Interviewer: How does a nanobody grip a protein surface where long, charged side chains mingle with hydrophobic ones along β-strands? Our target is a nuclear transport factor 2 family protein from Xanthomonadaceae.

Its sequence: MKAATIRSKVEIFFKRYTATYARAMADKPGVDKAVSDAFADYFVESGPGGVHGGKNGLVFRFMARRGFSRYRRIGVQSMEISRLEVTPLQDGQHAMAQVTWDSRTVRKADGRLVRIVFDHTYFLTLVGGKPRIFAYVATDEEAILRRHRLI

The starting nanobody: EVQLLESGGGEVQPGGSLRLSCAASGFTVSKQFMSWYRQAPGKQREWVSTITPNGNTYYAESVKGRFTISRDNAKNTLYLQMSSLRAEDTAVYYCATMRFPERRDSNSESEIYWGQGTLVTVKP

This is the structural model for those sequences.
Amino acid sequence: MKAATIRSKVEIFFKRYTATYARAMADKPGVDKAVSDAFADYFVESGPGGVHGGKNGLVFRFMARRGFSRYRRIGVQSMEISRLEVTPLQDGQHAMAQVTWDSRTVRKADGRLVRIVFDHTYFLTLVGGKPRIFAYVATDEEAILRRHRLI
Amino acid sequence: EVQLLESGGGEVQPGGSLRLSCAASGFTVSKQFMSWYRQAPGKQREWVSTITPNGNTYYAESVKGRFTISRDNAKNTLYLQMSSLRAEDTAVYYCATMRFPERRDSNSESEIYWGQGTLVTVKP
Repeated sequence: MKAATIRSKVEIFFKRYTATYARAMADKPGVDKAVSDAFADYFVESGPGGVHGGKNGLVFRFMARRGFSRYRRIGVQSMEISRLEVTPLQDGQHAMAQVTWDSRTVRKADGRLVRIVFDHTYFLTLVGGKPRIFAYVATDEEAILRRHRLI
Repeated sequence: EVQLLESGGGEVQPGGSLRLSCAASGFTVSKQFMSWYRQAPGKQREWVSTITPNGNTYYAESVKGRFTISRDNAKNTLYLQMSSLRAEDTAVYYCATMRFPERRDSNSESEIYWGQGTLVTVKP
């Protein structure tokens, strides 16, 4: 697959992925399935808590629902991508995406709206034609949220 | 150009109710984060409640269960329904809208634009 085609497909993927997060913050139904559909059958996450991998199944969908519920309890109003940088890999079937998430959260202690930005690096496979996340590296969101008294 | 005009304050007995209104002009209430704040004599101004563009509502612990924030998009008006009022609720109440500084790629806090306030007095 040509590099320009990979960039286009990954850009469309992240537009769709961002829309899923918007529905999640609005507590719309079916969001856990939509998130699951964005991931490969097996994937790996690495963040401050270490490396974890697993199958894309019912446990993952449950964890996604818990994560969105937690964002809503904290007061997250929106999650949008403010920067997307796609690097096609040399095999023509994979890509790395560097993503800056931009969230707006109501801080319950004083009611102020706080803008939080954080970076994730995603690895996507296009094997089978449709982009799917098979790995990502997350920033320490908990540290940032704690620094701004959001948790 | 942005104007926030509060009304509905007055005197009320403990346990009573009041409804505050905030008529907004120069912007669309439903597209902004809208809040109520209050300031008691000799105290710092404190946050009371927020309603977001998507309709989520948030309350300070001291008013949770007693106050309800709402809006009427057709009238471009924010409301605060206050019930079970206590002496501690005596304050000047301010309507506020929240805006972020332009084009920041880092963590930031909103700027607050205030109305002139309306006095609520809960008699002892």

Designer: The structures are models, and computation also decides whether a swap strengthens binding, weakens it or leaves it alone. Numbering is sequential along each chain, not an antibody scheme. Initially, the binder's CDR3 runs along target residues G111 to V117, while its CDR1 and CDR2 meet target Q77 and V106.

Interviewer: What happens with S108→Q and S110→M in the binder's CDR3?

Designer: The design ranks lower than the start. The serines make backbone hydrogen bonds with target R115 and L113, respectively. Longer side chains may crowd that pairing, but the variant cannot be placed reliably.

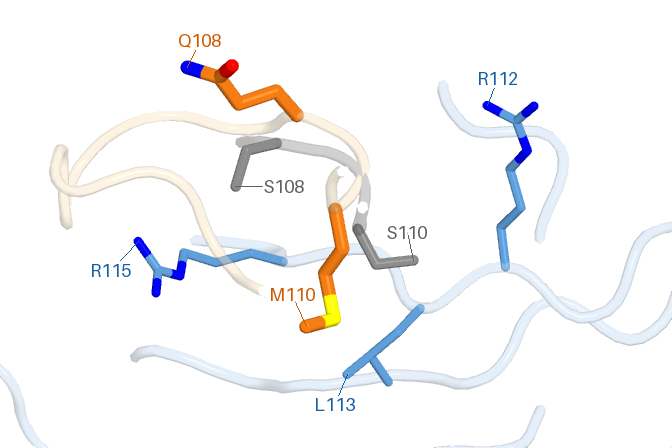
S108→Q and S110→M beside target R112, L113 and R115, with old side chains gray, new ones orange and target residues blue. In every panel, a dashed line is a polar contact in that particular model; the description keeps to bonds found in a majority of the models.

Interviewer: And N107→Q with E109→K?

Designer: The modelled interaction gets weaker. Binder N107 originally touches target I116 and H148 and hydrogen-bonds to the V117 backbone, while binder E109 forms salt bridges with target R107 and R112. Lysine would plausibly repel those arginines, though the new arrangement is uncertain.

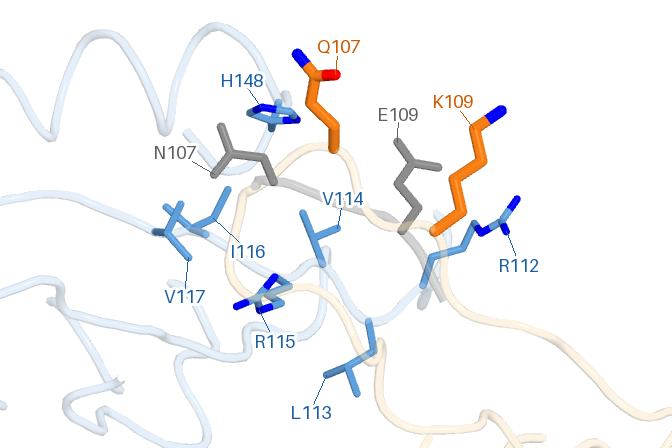
N107→Q and E109→K, overlaid on the earlier pose, near target R112, V117 and H148.

Interviewer: What about M98→I with E109→D?

Designer: It comes out behind in the prediction. Binder M98 rests against target G111 and R112. Branched isoleucine might fit poorly there, or aspartate might keep the charge but lack glutamate's reach. Without a dependable pose, neither can be singled out.

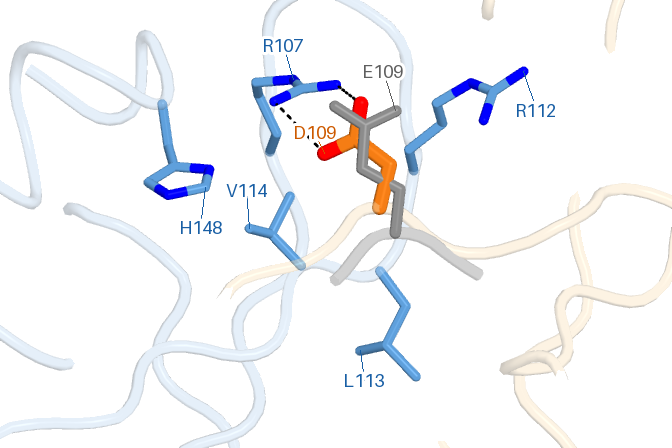
E109→D with target R107, R112 and V114.

Interviewer: How do D105→W and N107→V fare?

Designer: They rank lower, so the start remains the running best. Binder D105 only grazes target R115 and V117, and valine cannot reproduce asparagine's side-chain hydrogen bond to the target backbone. That may matter, but where the new residues settle is unclear.

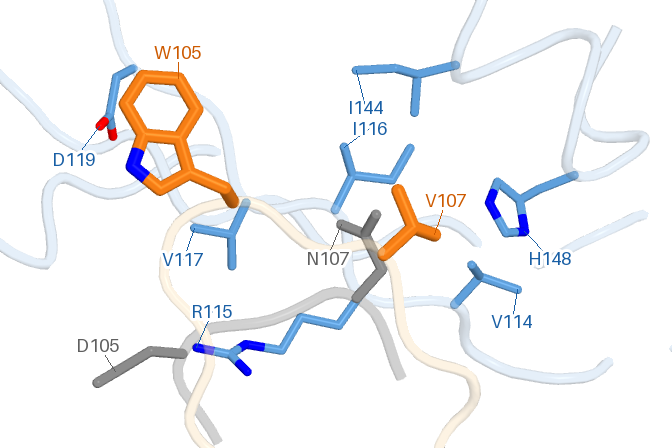
D105→W and N107→V near target R115, V117 and H148.

Interviewer: What does M98→Q do alongside D105→K?

Designer: The modelled interface improves, and both swaps enter the running best. Where methionine only packed, binder Q98 hydrogen-bonds to the backbone of target G111 and L113 while lying against R112 and L113. Binder K105 stays peripheral. Elsewhere, binder E109 and S110 gain contacts with target R112, while binder Y37, W47 and S106 lose some of theirs. An amide satisfying exposed backbone is a plausible explanation, although the swaps are not separated.

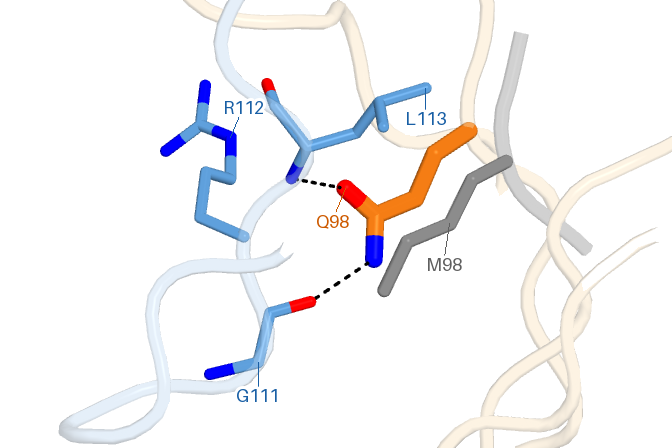
M98→Q beside target G111, R112 and L113.

Interviewer: And S110→A by itself?

Designer: This design comes out ahead in the prediction and becomes the running best. The serine hydroxyl's hydrogen bonds to target R112 and L113 disappear, but alanine keeps the backbone bonds and the packing against L113. No new contact explains the gain. Perhaps the hydroxyl never repays the cost of shedding water.

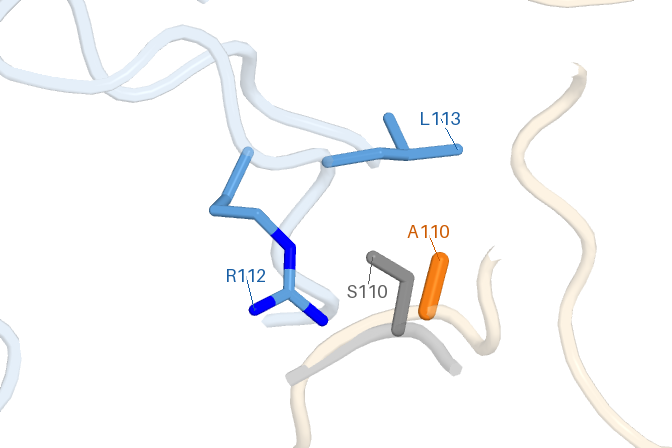
S110→A beside target R112 and L113.

Interviewer: What about N54→D in CDR2 with E109→P?

Designer: The modelled interface deteriorates sharply, with no trustworthy pose. In the running best, binder N54 hydrogen-bonds to the backbone of target Q77, and aspartate lacks its side-chain donor. Proline cannot form salt bridges with target R107 and R112, and may also distort CDR3.

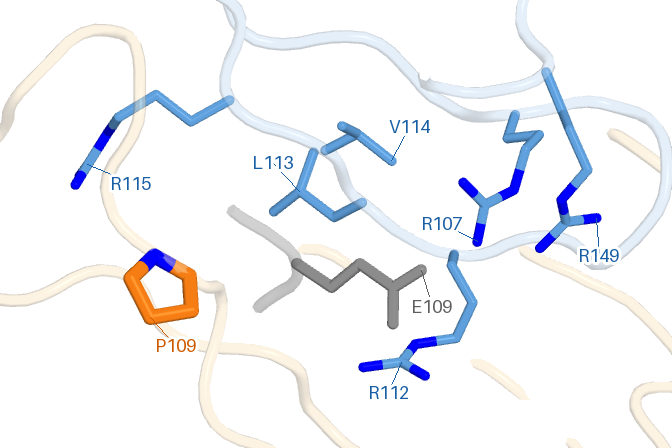
E109→P, overlaid on the earlier pose, near target R107 and R112.

Interviewer: How about S108→H with A110→Q?

Designer: That pair ranks far lower. The original small residues pair their backbones with target R115 and L113. The new geometry is unresolved, but enlarging both positions again suggests there is little room along this strand.

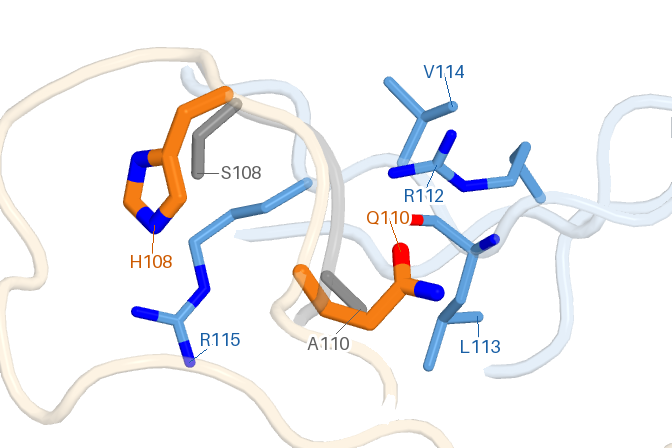
S108→H and A110→Q along target R112 to R115.

Interviewer: And N56→Q with S106→E?

Designer: The prediction is essentially unchanged, so neither is kept. Binder Q56 preserves asparagine's hydrogen bond to target Q77, though binder T52 loses its own. Glutamate, like the serine before it, merely brushes target R115 and V117.

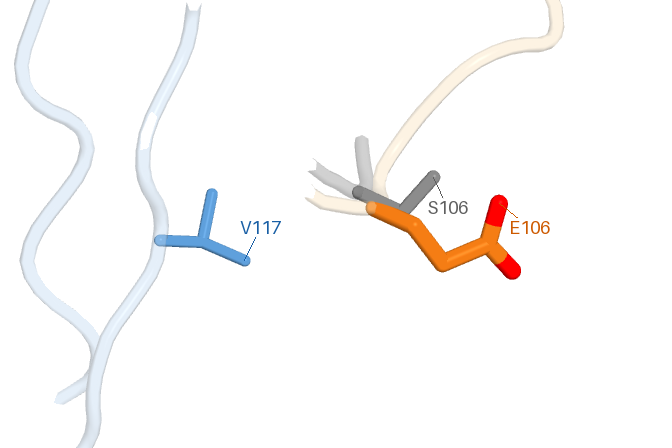
S106→E near target V117.

Interviewer: What follows from S108→N and I112→W?

Designer: Together they are predicted to destabilize the complex. Binder N108 loses the backbone pairing with target R115, while tryptophan leans on target R112 as isoleucine does. Binder Q98 and R104 also lose hydrogen bonds, which suggests a loosening along CDR3.

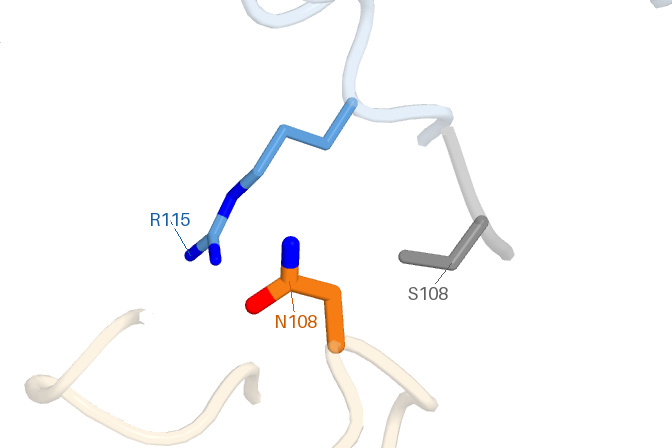
S108→N beside target R115, with the old binder overlaid on the new pose.

Interviewer: What about F100→L with S106→R?

Designer: The modelled interaction gets stronger, making this the running best. Leucine retains phenylalanine's packing against target R104, L113 and R115, giving up V114. Binder R106 now lies against target V117 and forms a salt bridge with target D119. Hydrogen bonds to target R115 also shift, gained by binder K105 and S108 and lost by binder R104. The new charge pair is an attractive explanation, but leucine may contribute too.

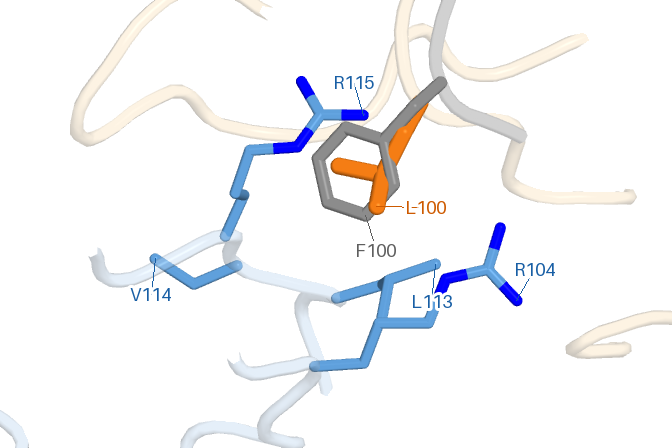
F100→L among target R104, L113, V114 and R115.

Interviewer: And N54→D, this time with L100→Y?

Designer: It falls far behind in the prediction. Tyrosine gains a hydrogen bond to the backbone of target R115 but stops touching target R104. Binder position 54 goes from skimming target Q77 to having no stable contact. Despite some gains elsewhere, binder T50 loses its hydrogen bond to target G111, and binder T52 and N56 lose theirs to target Q77. Both designs containing D54 drop steeply, which casts suspicion on it without isolating it.

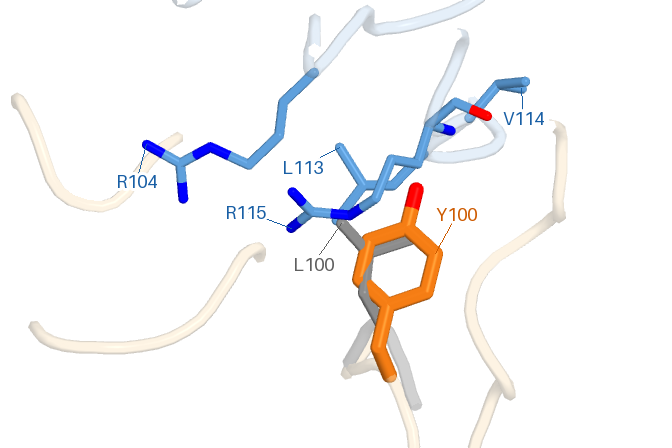
L100→Y among target R104, L113, V114 and R115.

Interviewer: How do the binder swaps R104→K and N107→H compare?

Designer: They rank about level with the running best, which stays. Histidine keeps the hydrogen bond to the backbone of target V117 and the contact with H148, adding packing against I116, V117 and I144. Lysine loses the arginine's faint contact with target D102 and R115. Broader contact does not necessarily mean stronger predicted binding.

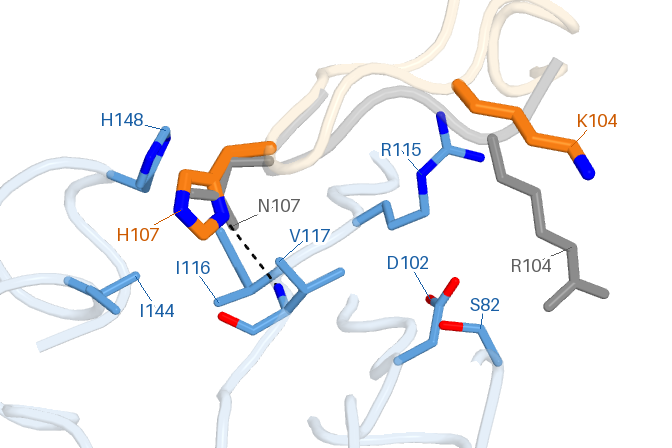
R104→K and N107→H with target D102, R115, V117, I144 and H148.

Interviewer: And N107→W alone?

Designer: The modelled interaction weakens. Tryptophan still touches target H148 but loses the hydrogen bond to the V117 backbone. Binder R106 picks up a backbone bond there, while binder Q98 loses packing against target L113. Given the histidine result, position 107 probably wants a suitably placed hydrogen-bonding group. Glutamine has an amide too, but its earlier design also reverses a charge.

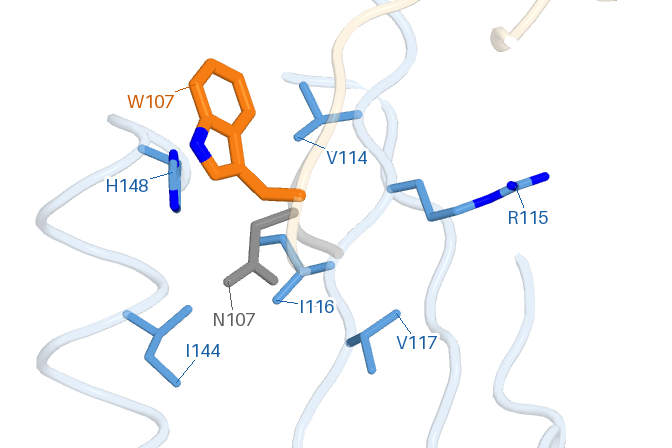
N107→W near target V117, I144 and H148.

Interviewer: What about T50→E with Y58→W in CDR2?

Designer: They are predicted to destabilize the complex greatly. Glutamate trades threonine's hydrogen bond to the backbone of target G111 for contact with hydrophobic V106, possibly burying a charge. Tryptophan touches target G75 and K108 but loses tyrosine's hydrogen bond to Q77 and packing against V106. Binder N56, K105 and S108 lose hydrogen bonds as well.

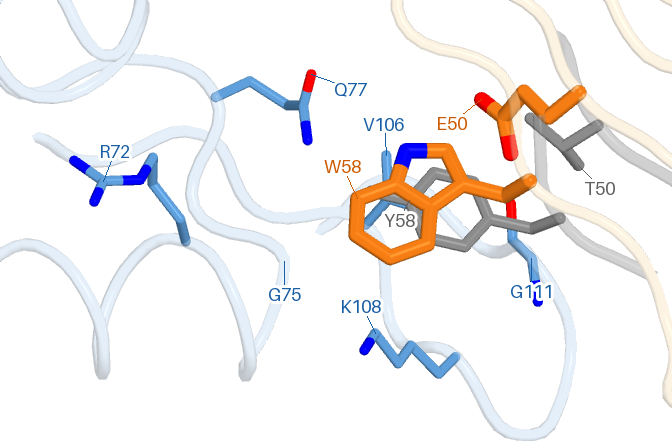
T50→E and Y58→W near target G75, Q77, V106, K108 and G111.

Interviewer: Which design ranks highest overall?

Designer: The one carrying M98→Q, F100→L, D105→K, S106→R and S110→A. It ranks far above the start, with moderate confidence in its predicted interface.

Its sequence: EVQLLESGGGEVQPGGSLRLSCAASGFTVSKQFMSWYRQAPGKQREWVSTITPNGNTYYAESVKGRFTISRDNAKNTLYLQMSSLRAEDTAVYYCATQRLPERRKRNSEAEIYWGQGTLVTVKP

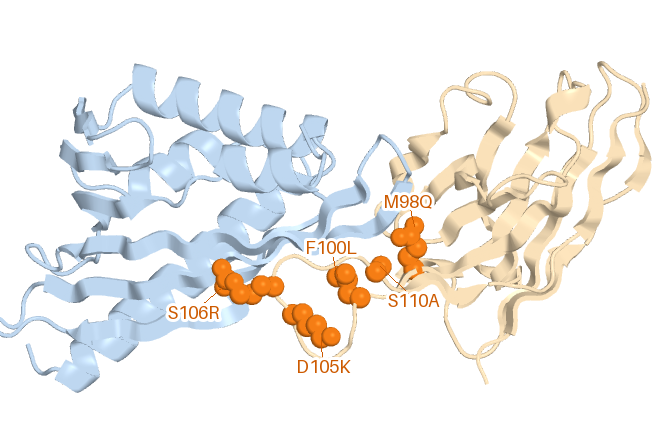
The whole final complex, with the target pale blue, the binder pale orange and side chains that differ from the start as orange spheres.

Interviewer: So what does this target want from a binder?

Designer: The predictions favor a CDR3 that follows the target's backbone closely, with small residues at binder positions 108 and 110, alanine preferred over serine at the latter. They favor side chains that hydrogen-bond to that backbone, as binder T50, Q98 and N107 do, and locally matched charges: binder E109 against target R107 and R112, and binder R106 against target D119. Hydrophobic binder F33 and L100 cover target L113, while binder T52, N56 and Y58 offer polar groups to target Q77.

They disfavor tryptophan at binder position 107. With less certainty, because the swaps come in pairs, they also disfavor bulk at binder positions 108 and 110, replacing E109, and acidic residues at 50 or 54.